A helical minibinder on the loops of a TrmH family RNA methyltransferase

The surface this binder covers on its target, a bacterial TrmH family RNA methyltransferase, is made largely of loops. They present exposed backbone groups, a neighbouring phenylalanine and tyrosine, and a scattering of polar and charged side chains. The binder, an 86-residue minibinder, lays its first two helices across them.

Target sequence: MRPWPTENPPLIGIIDNIRSLHNVGAIFRSADGAGFGGLILCGITAQPPRAEIRKSALGAEDFVPWRYEKNTADAIKSSREAGYKIVALECNSSSKPLAEFMPGEKTALVTGNEFYGLNDEILQLCDEVRDLPMRGEKVSLNVSVAFGIAAYELAKHFDNK

Starting binder sequence: MTEEEREAFLERGKEFYKAAVRRLRALPPGPDSDRLQAKLDELKRARQAFGKADFEGADDARLDELAREFEELSAEFDALEREINA

The predicted pose of the binder on its target:
Amino acid sequence: MRPWPTENPPLIGIIDNIRSLHNVGAIFRSADGAGFGGLILCGITAQPPRAEIRKSALGAEDFVPWRYEKNTADAIKSSREAGYKIVALECNSSSKPLAEFMPGEKTALVTGNEFYGLNDEILQLCDEVRDLPMRGEKVSLNVSVAFGIAAYELAKHFDNK
Amino acid sequence: MTEEEREAFLERGKEFYKAAVRRLRALPPGPDSDRLQAKLDELKRARQAFGKADFEGADDARLDELAREFEELSAEFDALEREINA
Repeated sequence: MRPWPTENPPLIGIIDNIRSLHNVGAIFRSADGAGFGGLILCGITAQPPRAEIRKSALGAEDFVPWRYEKNTADAIKSSREAGYKIVALECNSSSKPLAEFMPGEKTALVTGNEFYGLNDEILQLCDEVRDLPMRGEKVSLNVSVAFGIAAYELAKHFDNK
Repeated sequence: MTEEEREAFLERGKEFYKAAVRRLRALPPGPDSDRLQAKLDELKRARQAFGKADFEGADDARLDELAREFEELSAEFDALEREINA
């Protein structure tokens, strides 16, 4: 397991109350693939090591630095103090497409609970609320799938440009 | 309710809420969308209240009550949308 970096990496995830160990592991795998420098696991989100996390992460939890924060609001505030632009991944009446989002030099992606998403108190702390437009019959994606798509979309902005 | 019924309710509630967001965004801005937005906000709070109570281990009676509240608000959303589109 890698320690939390001493220099703030350009991309991190803030994982708010994810219930499923499978989803936590899938998020670790996507974060590793997209080049995220850290994950902040918040609230009820399970922490490695867990066998069920390893089944979906396939060891990615050993390479992506992570730390735990009981209160997601505190994770957001500390990340903002460290210079992160905070973007929530959520679909609501006022959210805008993630593809139109302009990341800061450092960006934190916030994702929420599988069933009830991010509550208003958390959304109000974020700089922007962005979604993945749904063009078919389904109105939502699995949270780990949404995170993976969003993570790679954000990573494009940090490919040496 | 059973654990299976609870999970099915959470999934249906998420699907209803997200579909309601899509339907609201299809309306032009104005008084009608503002009315529907207010109902959507009630739905969001009810969905999150159920989820919180479920996570905290609330008993079946409390979860049933919150589920009925969400379902009532869902019906009110549908009725309001029909009124707006009439």

Nothing here has been tested at the bench, and all structures and effects on binding are model predictions. Each design makes one edit to the reference, meaning the best binder so far, which is initially the starting sequence.

Design 1 evaluates Glu15→Thr in the binder's first helix, which is predicted neither to help nor to hurt binding. Glu15 hydrogen-bonds to the target's Ser140, whereas the shorter threonine only grazes target Val139. That hydrogen bond appears dispensable, and the reference is unchanged.

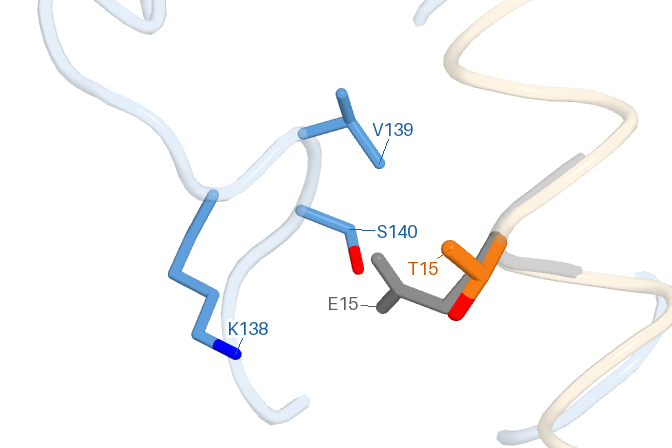
Glu15→Thr near target Lys138, Val139 and Ser140, with the old side chain in gray, the new one in orange and target residues in blue. These views use one predicted model apiece and draw its polar contacts as dashes; the text counts only contacts that most of the models share.

Design 2 makes the edit Leu10→Glu in the first helix, and computed affinity shows no real departure from the reference. Leu10 rests against the target's Phe115. Glutamate keeps that contact and adds a salt bridge to target Arg19. The ion pair may only repay the cost of putting a charge where a hydrophobic side chain sat. Leu10 stays.

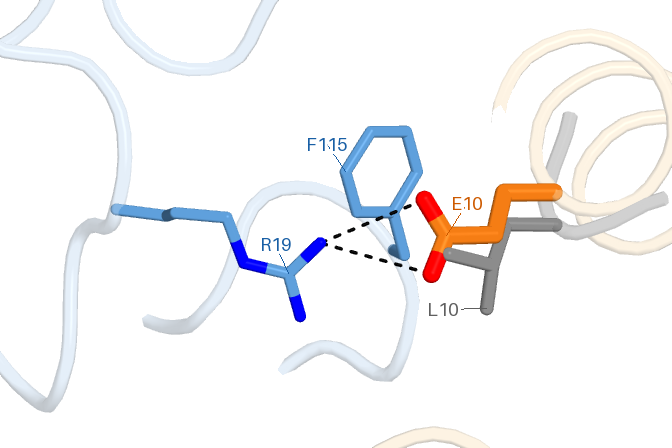
Leu10→Glu with target Arg19 and Phe115.

Following Ala19→Ser in the first helix, design 3 is expected to bind about as strongly as before. Both small side chains merely brush the target's Val139, and the added hydroxyl finds no partner on the target. The edit is not kept.

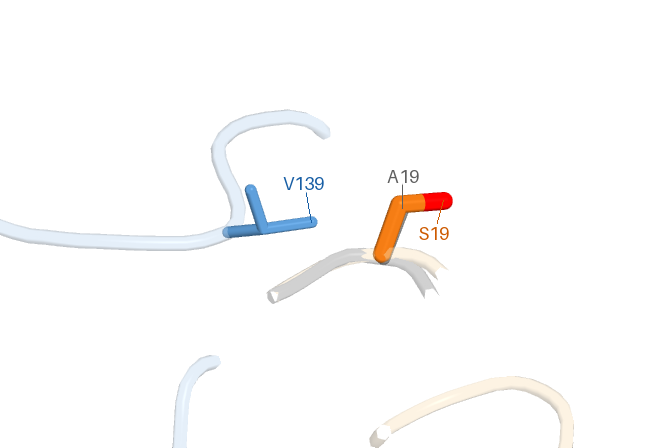
Ala19→Ser beside target Val139.

Design 4 introduces Lys14→Leu, also in the first helix. Relative to the reference, predicted affinity is lowered. Lys14 lies against the target's Phe115 and donates a hydrogen bond to the backbone of target Glu114. Leucine preserves the packing but has no side-chain donor, so the lost bond is the likely cost. Lys14 is retained.

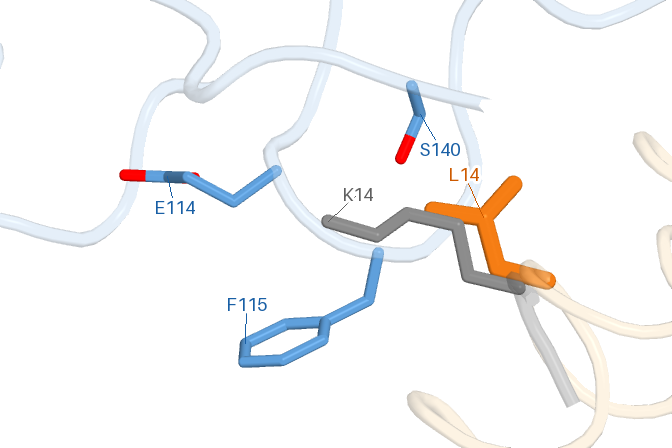
Lys14→Leu among target Glu114, Phe115 and Ser140.

Design 5 carries Arg47→Tyr in the second helix, which tends to leave modelled binding alone. Arg47 hydrogen-bonds to the backbone of the target's Phe115 and leans on target Tyr116. Tyrosine also bonds to that backbone and lies against both aromatic residues, while the binder's Lys44 stops packing against target Asp120. The exchange looks roughly even, and the reference stands.

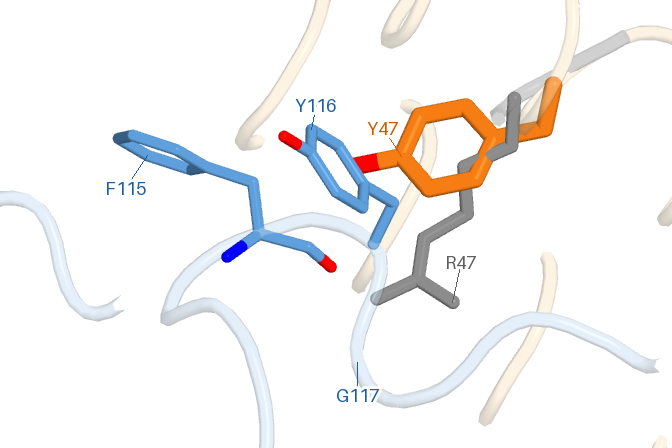
Arg47→Tyr next to target Phe115, Tyr116 and Gly117.

Design 6 evaluates Gly51→Glu in the second helix, which is predicted to hurt binding. Gly51 makes only glancing contact with the target's Tyr116, and glutamate presses against it. Elsewhere, the binder's Arg6 comes close to the like charge of target Arg19. A carboxylate placed against an aromatic residue without a compensating partner may be costly to strip of water, though the contacts do not settle the cause. The edit is dropped.

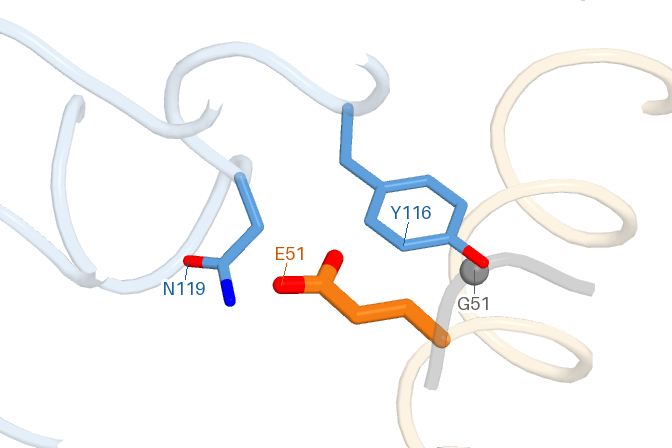
Gly51→Glu with target Tyr116 and Asn119.

For design 7, with Val21→Ser in the first helix, computed affinity declines from the reference. Valine and serine both contact the target's Asn92, but serine offers less nonpolar surface. The neighbouring binder residue Arg22 also loses its hydrogen bond to the backbone of target Lys138. Valine may help seat this stretch of helix against the loops, and it stays.

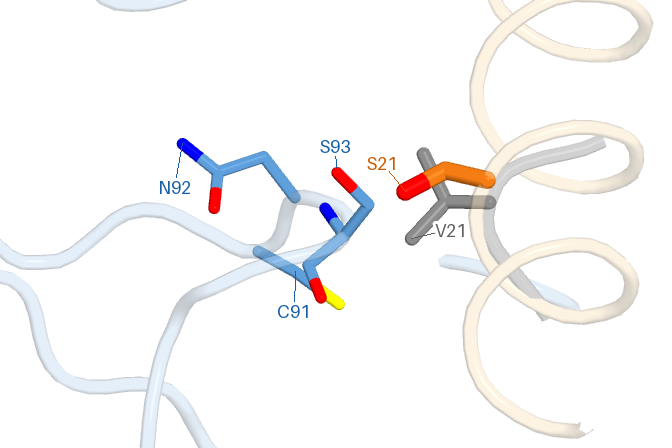
Val21→Ser against target Cys91, Asn92 and Ser93.

Following Arg22→Thr in the first helix, design 8 is expected to bind more weakly. Arg22 hydrogen-bonds to the backbone of the target's Met134, Gly136 and Lys138 and lies along target Val139. Threonine makes no lasting contact with the target. A long side chain ending in a guanidinium group suits a loop with exposed carbonyls, and threonine is probably too short to substitute. Arg22 is kept.

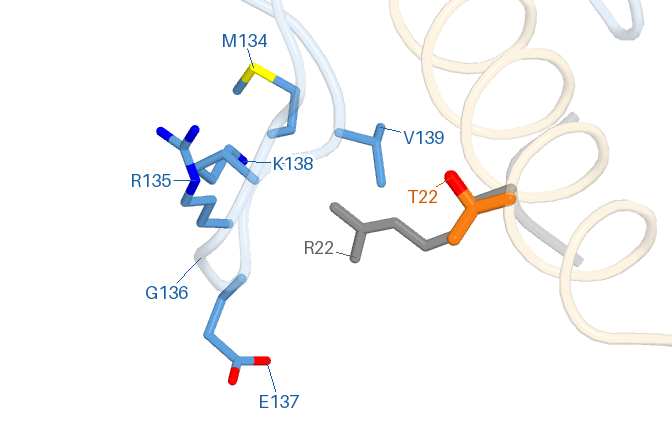
Arg22→Thr facing the target loop from Met134 to Val139.

Design 9 introduces Arg47→Met in the second helix. Relative to the reference, predicted affinity is raised. Methionine gives up arginine's hydrogen bond to the backbone of the target's Phe115 and only skims target Tyr116, so its own contacts do not explain the gain.

The surroundings shift, however. The binder's Lys44 leaves its packing and salt bridge with target Asp120 and bonds to the backbone of target Leu118. Binder Leu24 settles against target Ser93, while binder Asp41 approaches the like charge of target Asp120. Tyrosine at position 47 also removes the positive charge without improving the prediction, so the benefit may come from a flexible, nonpolar side chain letting the helices reseat. Design 9 becomes the reference.

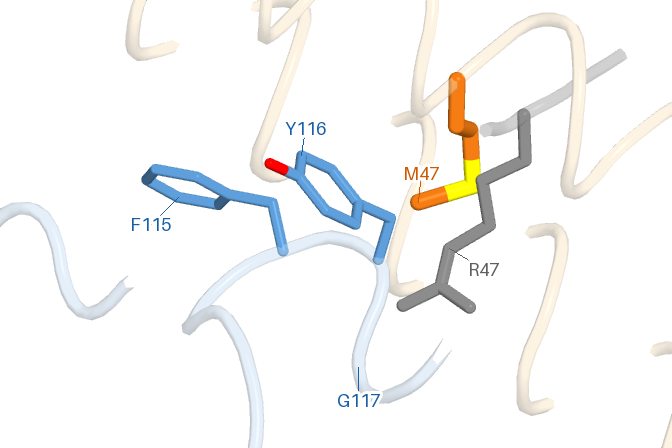
Arg47→Met beside target Phe115, Tyr116 and Gly117.

Design 10 carries Lys18→Tyr in the first helix, which tends to improve modelled binding. Lys18 forms a salt bridge with the target's Glu90, bonds to the backbone of target Cys91 and touches target Val139. Tyrosine hydrogen-bonds to Glu90 instead and packs against Glu90, Cys91, Val139 and Ser140. The binder's Lys14 also gains packing against target Glu114. The ring seems to fill the space between the loops more fully while its hydroxyl still serves the carboxylate. This is the new reference, holding Met47 and Tyr18.

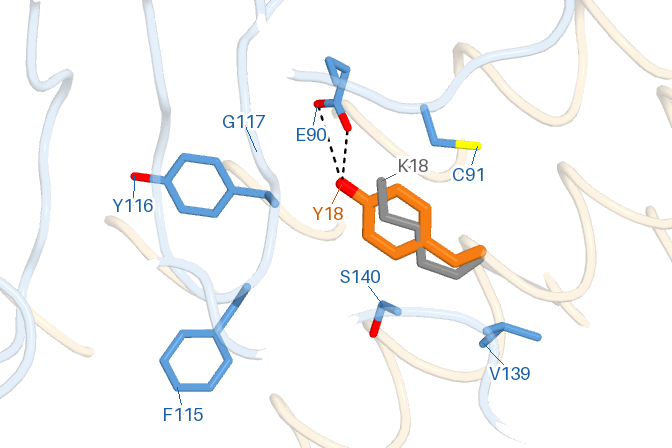
Lys18→Tyr among target residues including Glu90, Cys91, Val139 and Ser140.

Design 11 evaluates Gly51→Trp in the second helix, which is predicted neither to help nor to hurt binding. In the current reference, the backbone of Gly51 hydrogen-bonds to the target's Arg19. Tryptophan trades this for broad packing against target Arg19, Ile44, Asn113, Phe115 and Tyr116. On the binder, Lys44 gains a bond to the Tyr116 backbone and Met47 meets Phe115, while Glu11 loses contact with Phe115. There is evidently room for a large side chain, but the added contact brings no net gain. Gly51 stays.

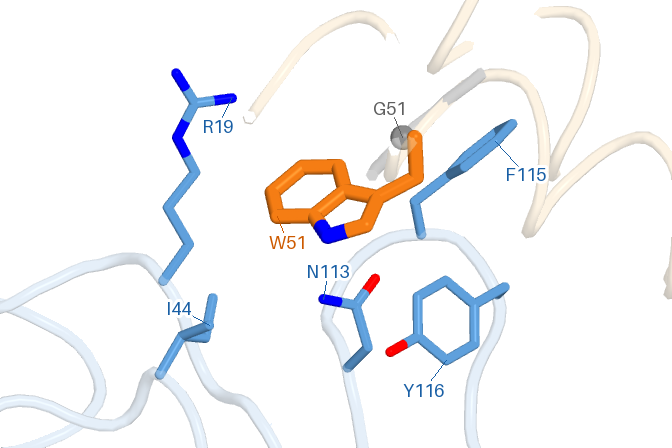
Gly51→Trp with target Arg19, Ile44, Asn113, Phe115 and Tyr116.

For design 12, with Gln48→Glu in the second helix, computed affinity improves over the reference. Gln48 at this stage rests only on the target's Tyr116. Glutamate keeps that contact and also packs against and hydrogen-bonds to target Asn119, whose amide is a natural donor for a carboxylate.

Elsewhere, binder Phe9 reaches target Phe115, binder Lys44 bonds to the target's Tyr116 backbone, and binder Arg6 nears target Arg19. The binder loses packing from Glu11 to target Phe115 and from Lys14 to target Glu114, along with the bond from Arg22 to the target's Gly136 backbone. Engaging Asn119 plausibly contributes, though these shifts blur the attribution. Glu48 joins Met47 and Tyr18 in the reference.

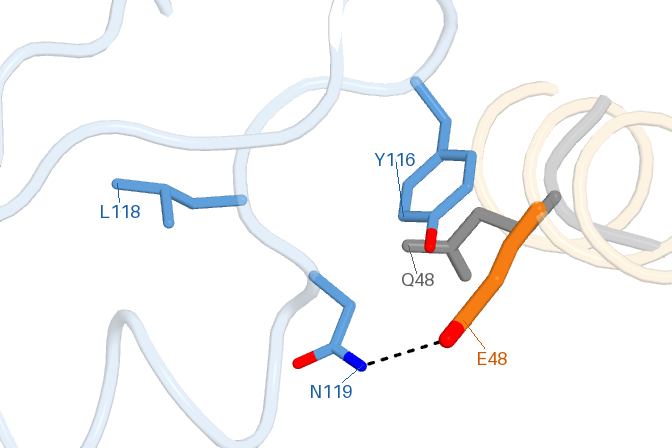
Gln48→Glu near target Tyr116, Leu118 and Asn119.

Following Tyr17→Phe in the first helix, design 13 is expected to bind about as strongly as before. Neither ring holds a steady contact with the target, so removing the hydroxyl changes little at the interface. The edit is not adopted.

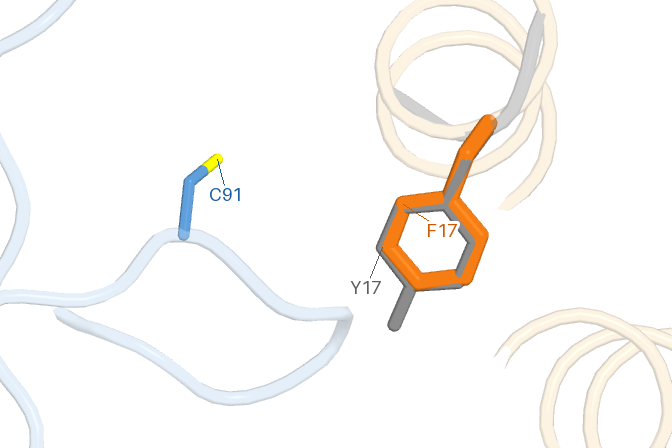
Tyr17→Phe with target Cys91.

Design 14 introduces Gly51→Ala in the second helix. Relative to the reference, predicted affinity is neither raised nor lowered. Gly51 now lightly touches the target's Arg19, Phe115 and Tyr116. Alanine packs against Tyr116, and its backbone bonds to Arg19. The binder regains the Glu11, Lys14 and Arg22 contacts lost in design 12, and its Arg6 withdraws from target Arg19, but its Phe9 and Lys14 come off target Phe115. These changes appear to cancel, and glycine remains.

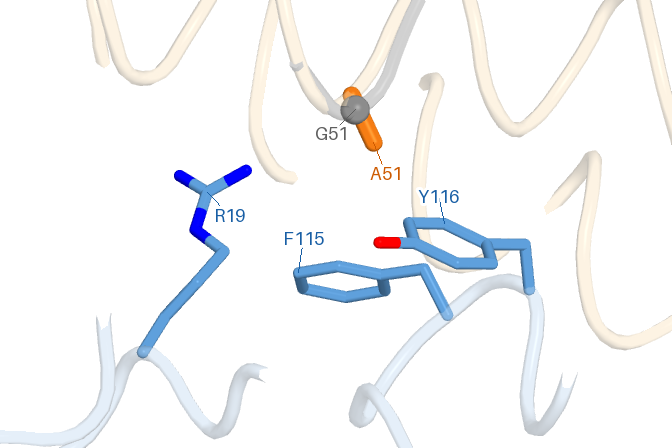
Gly51→Ala beside target Arg19, Phe115 and Tyr116.

Design 15 carries Glu48→Phe in the second helix, which tends to leave modelled binding alone. Like glutamate, phenylalanine packs against the target's Tyr116 and Asn119, but it cannot hydrogen-bond to Asn119. The binder's Arg22 recovers its bond to the target's Gly136 backbone. This suggests that contact with both residues matters more than the charge or the hydrogen bond itself. Glu48 is retained.

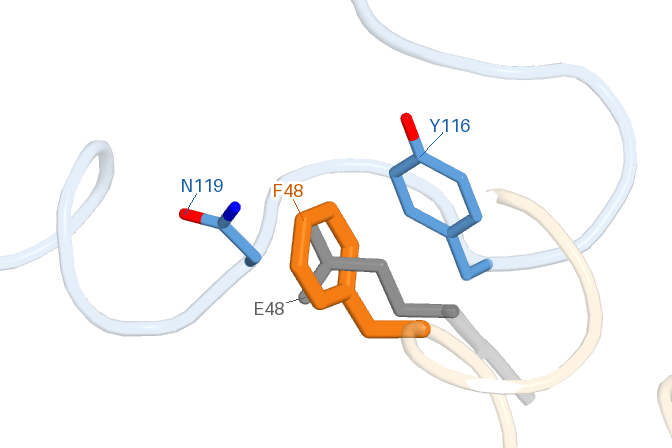
Glu48→Phe against target Tyr116 and Asn119.

The best binder overall is design 12, which combines Lys18→Tyr, Arg47→Met and Gln48→Glu. It is predicted to bind far better than the starting design, and its interface is modelled with confidence.

Final binder sequence: MTEEEREAFLERGKEFYYAAVRRLRALPPGPDSDRLQAKLDELKRAMEAFGKADFEGADDARLDELAREFEELSAEFDALEREINA

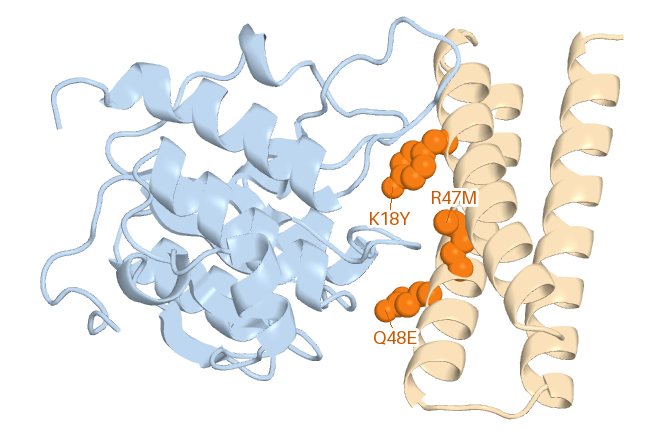
The final complex, with the target in pale blue, the binder in pale orange and the side chains that differ from the start as orange spheres.

Against this target, the predictions favor a first helix that combines close packing with donors long enough to reach loop backbone. On the binder, that means Lys14 for the target's Glu114 backbone, Arg22 for the loop around target Met134, tyrosine at position 18 between target Glu90 and Val139, and valine at 21 against target Cys91 and Asn92. On the second helix they favor methionine over arginine or tyrosine at 47, beside target Phe115 and Tyr116. Position 48 does best spanning target Tyr116 and Asn119, which glutamate and phenylalanine do about equally well.

The modelled interface also includes binder Arg25 with target Asn92, Ser95 and Asp131, Gln37 with target Ser93, Lys44 with target Glu90 and nearby backbone, and Asp54 and Phe55 around target Arg19. None of these positions is edited, so their importance is untested.

Binder positions 10, 15, 17 and 19 tolerate the substitutions tried, and 51 accepts glycine, alanine or tryptophan. The predictions argue against removing the donor at 14, shortening the arginine at 22, making 21 small and polar, or placing glutamate at 51. They also give no automatic reward for an extra salt bridge or a larger contact surface.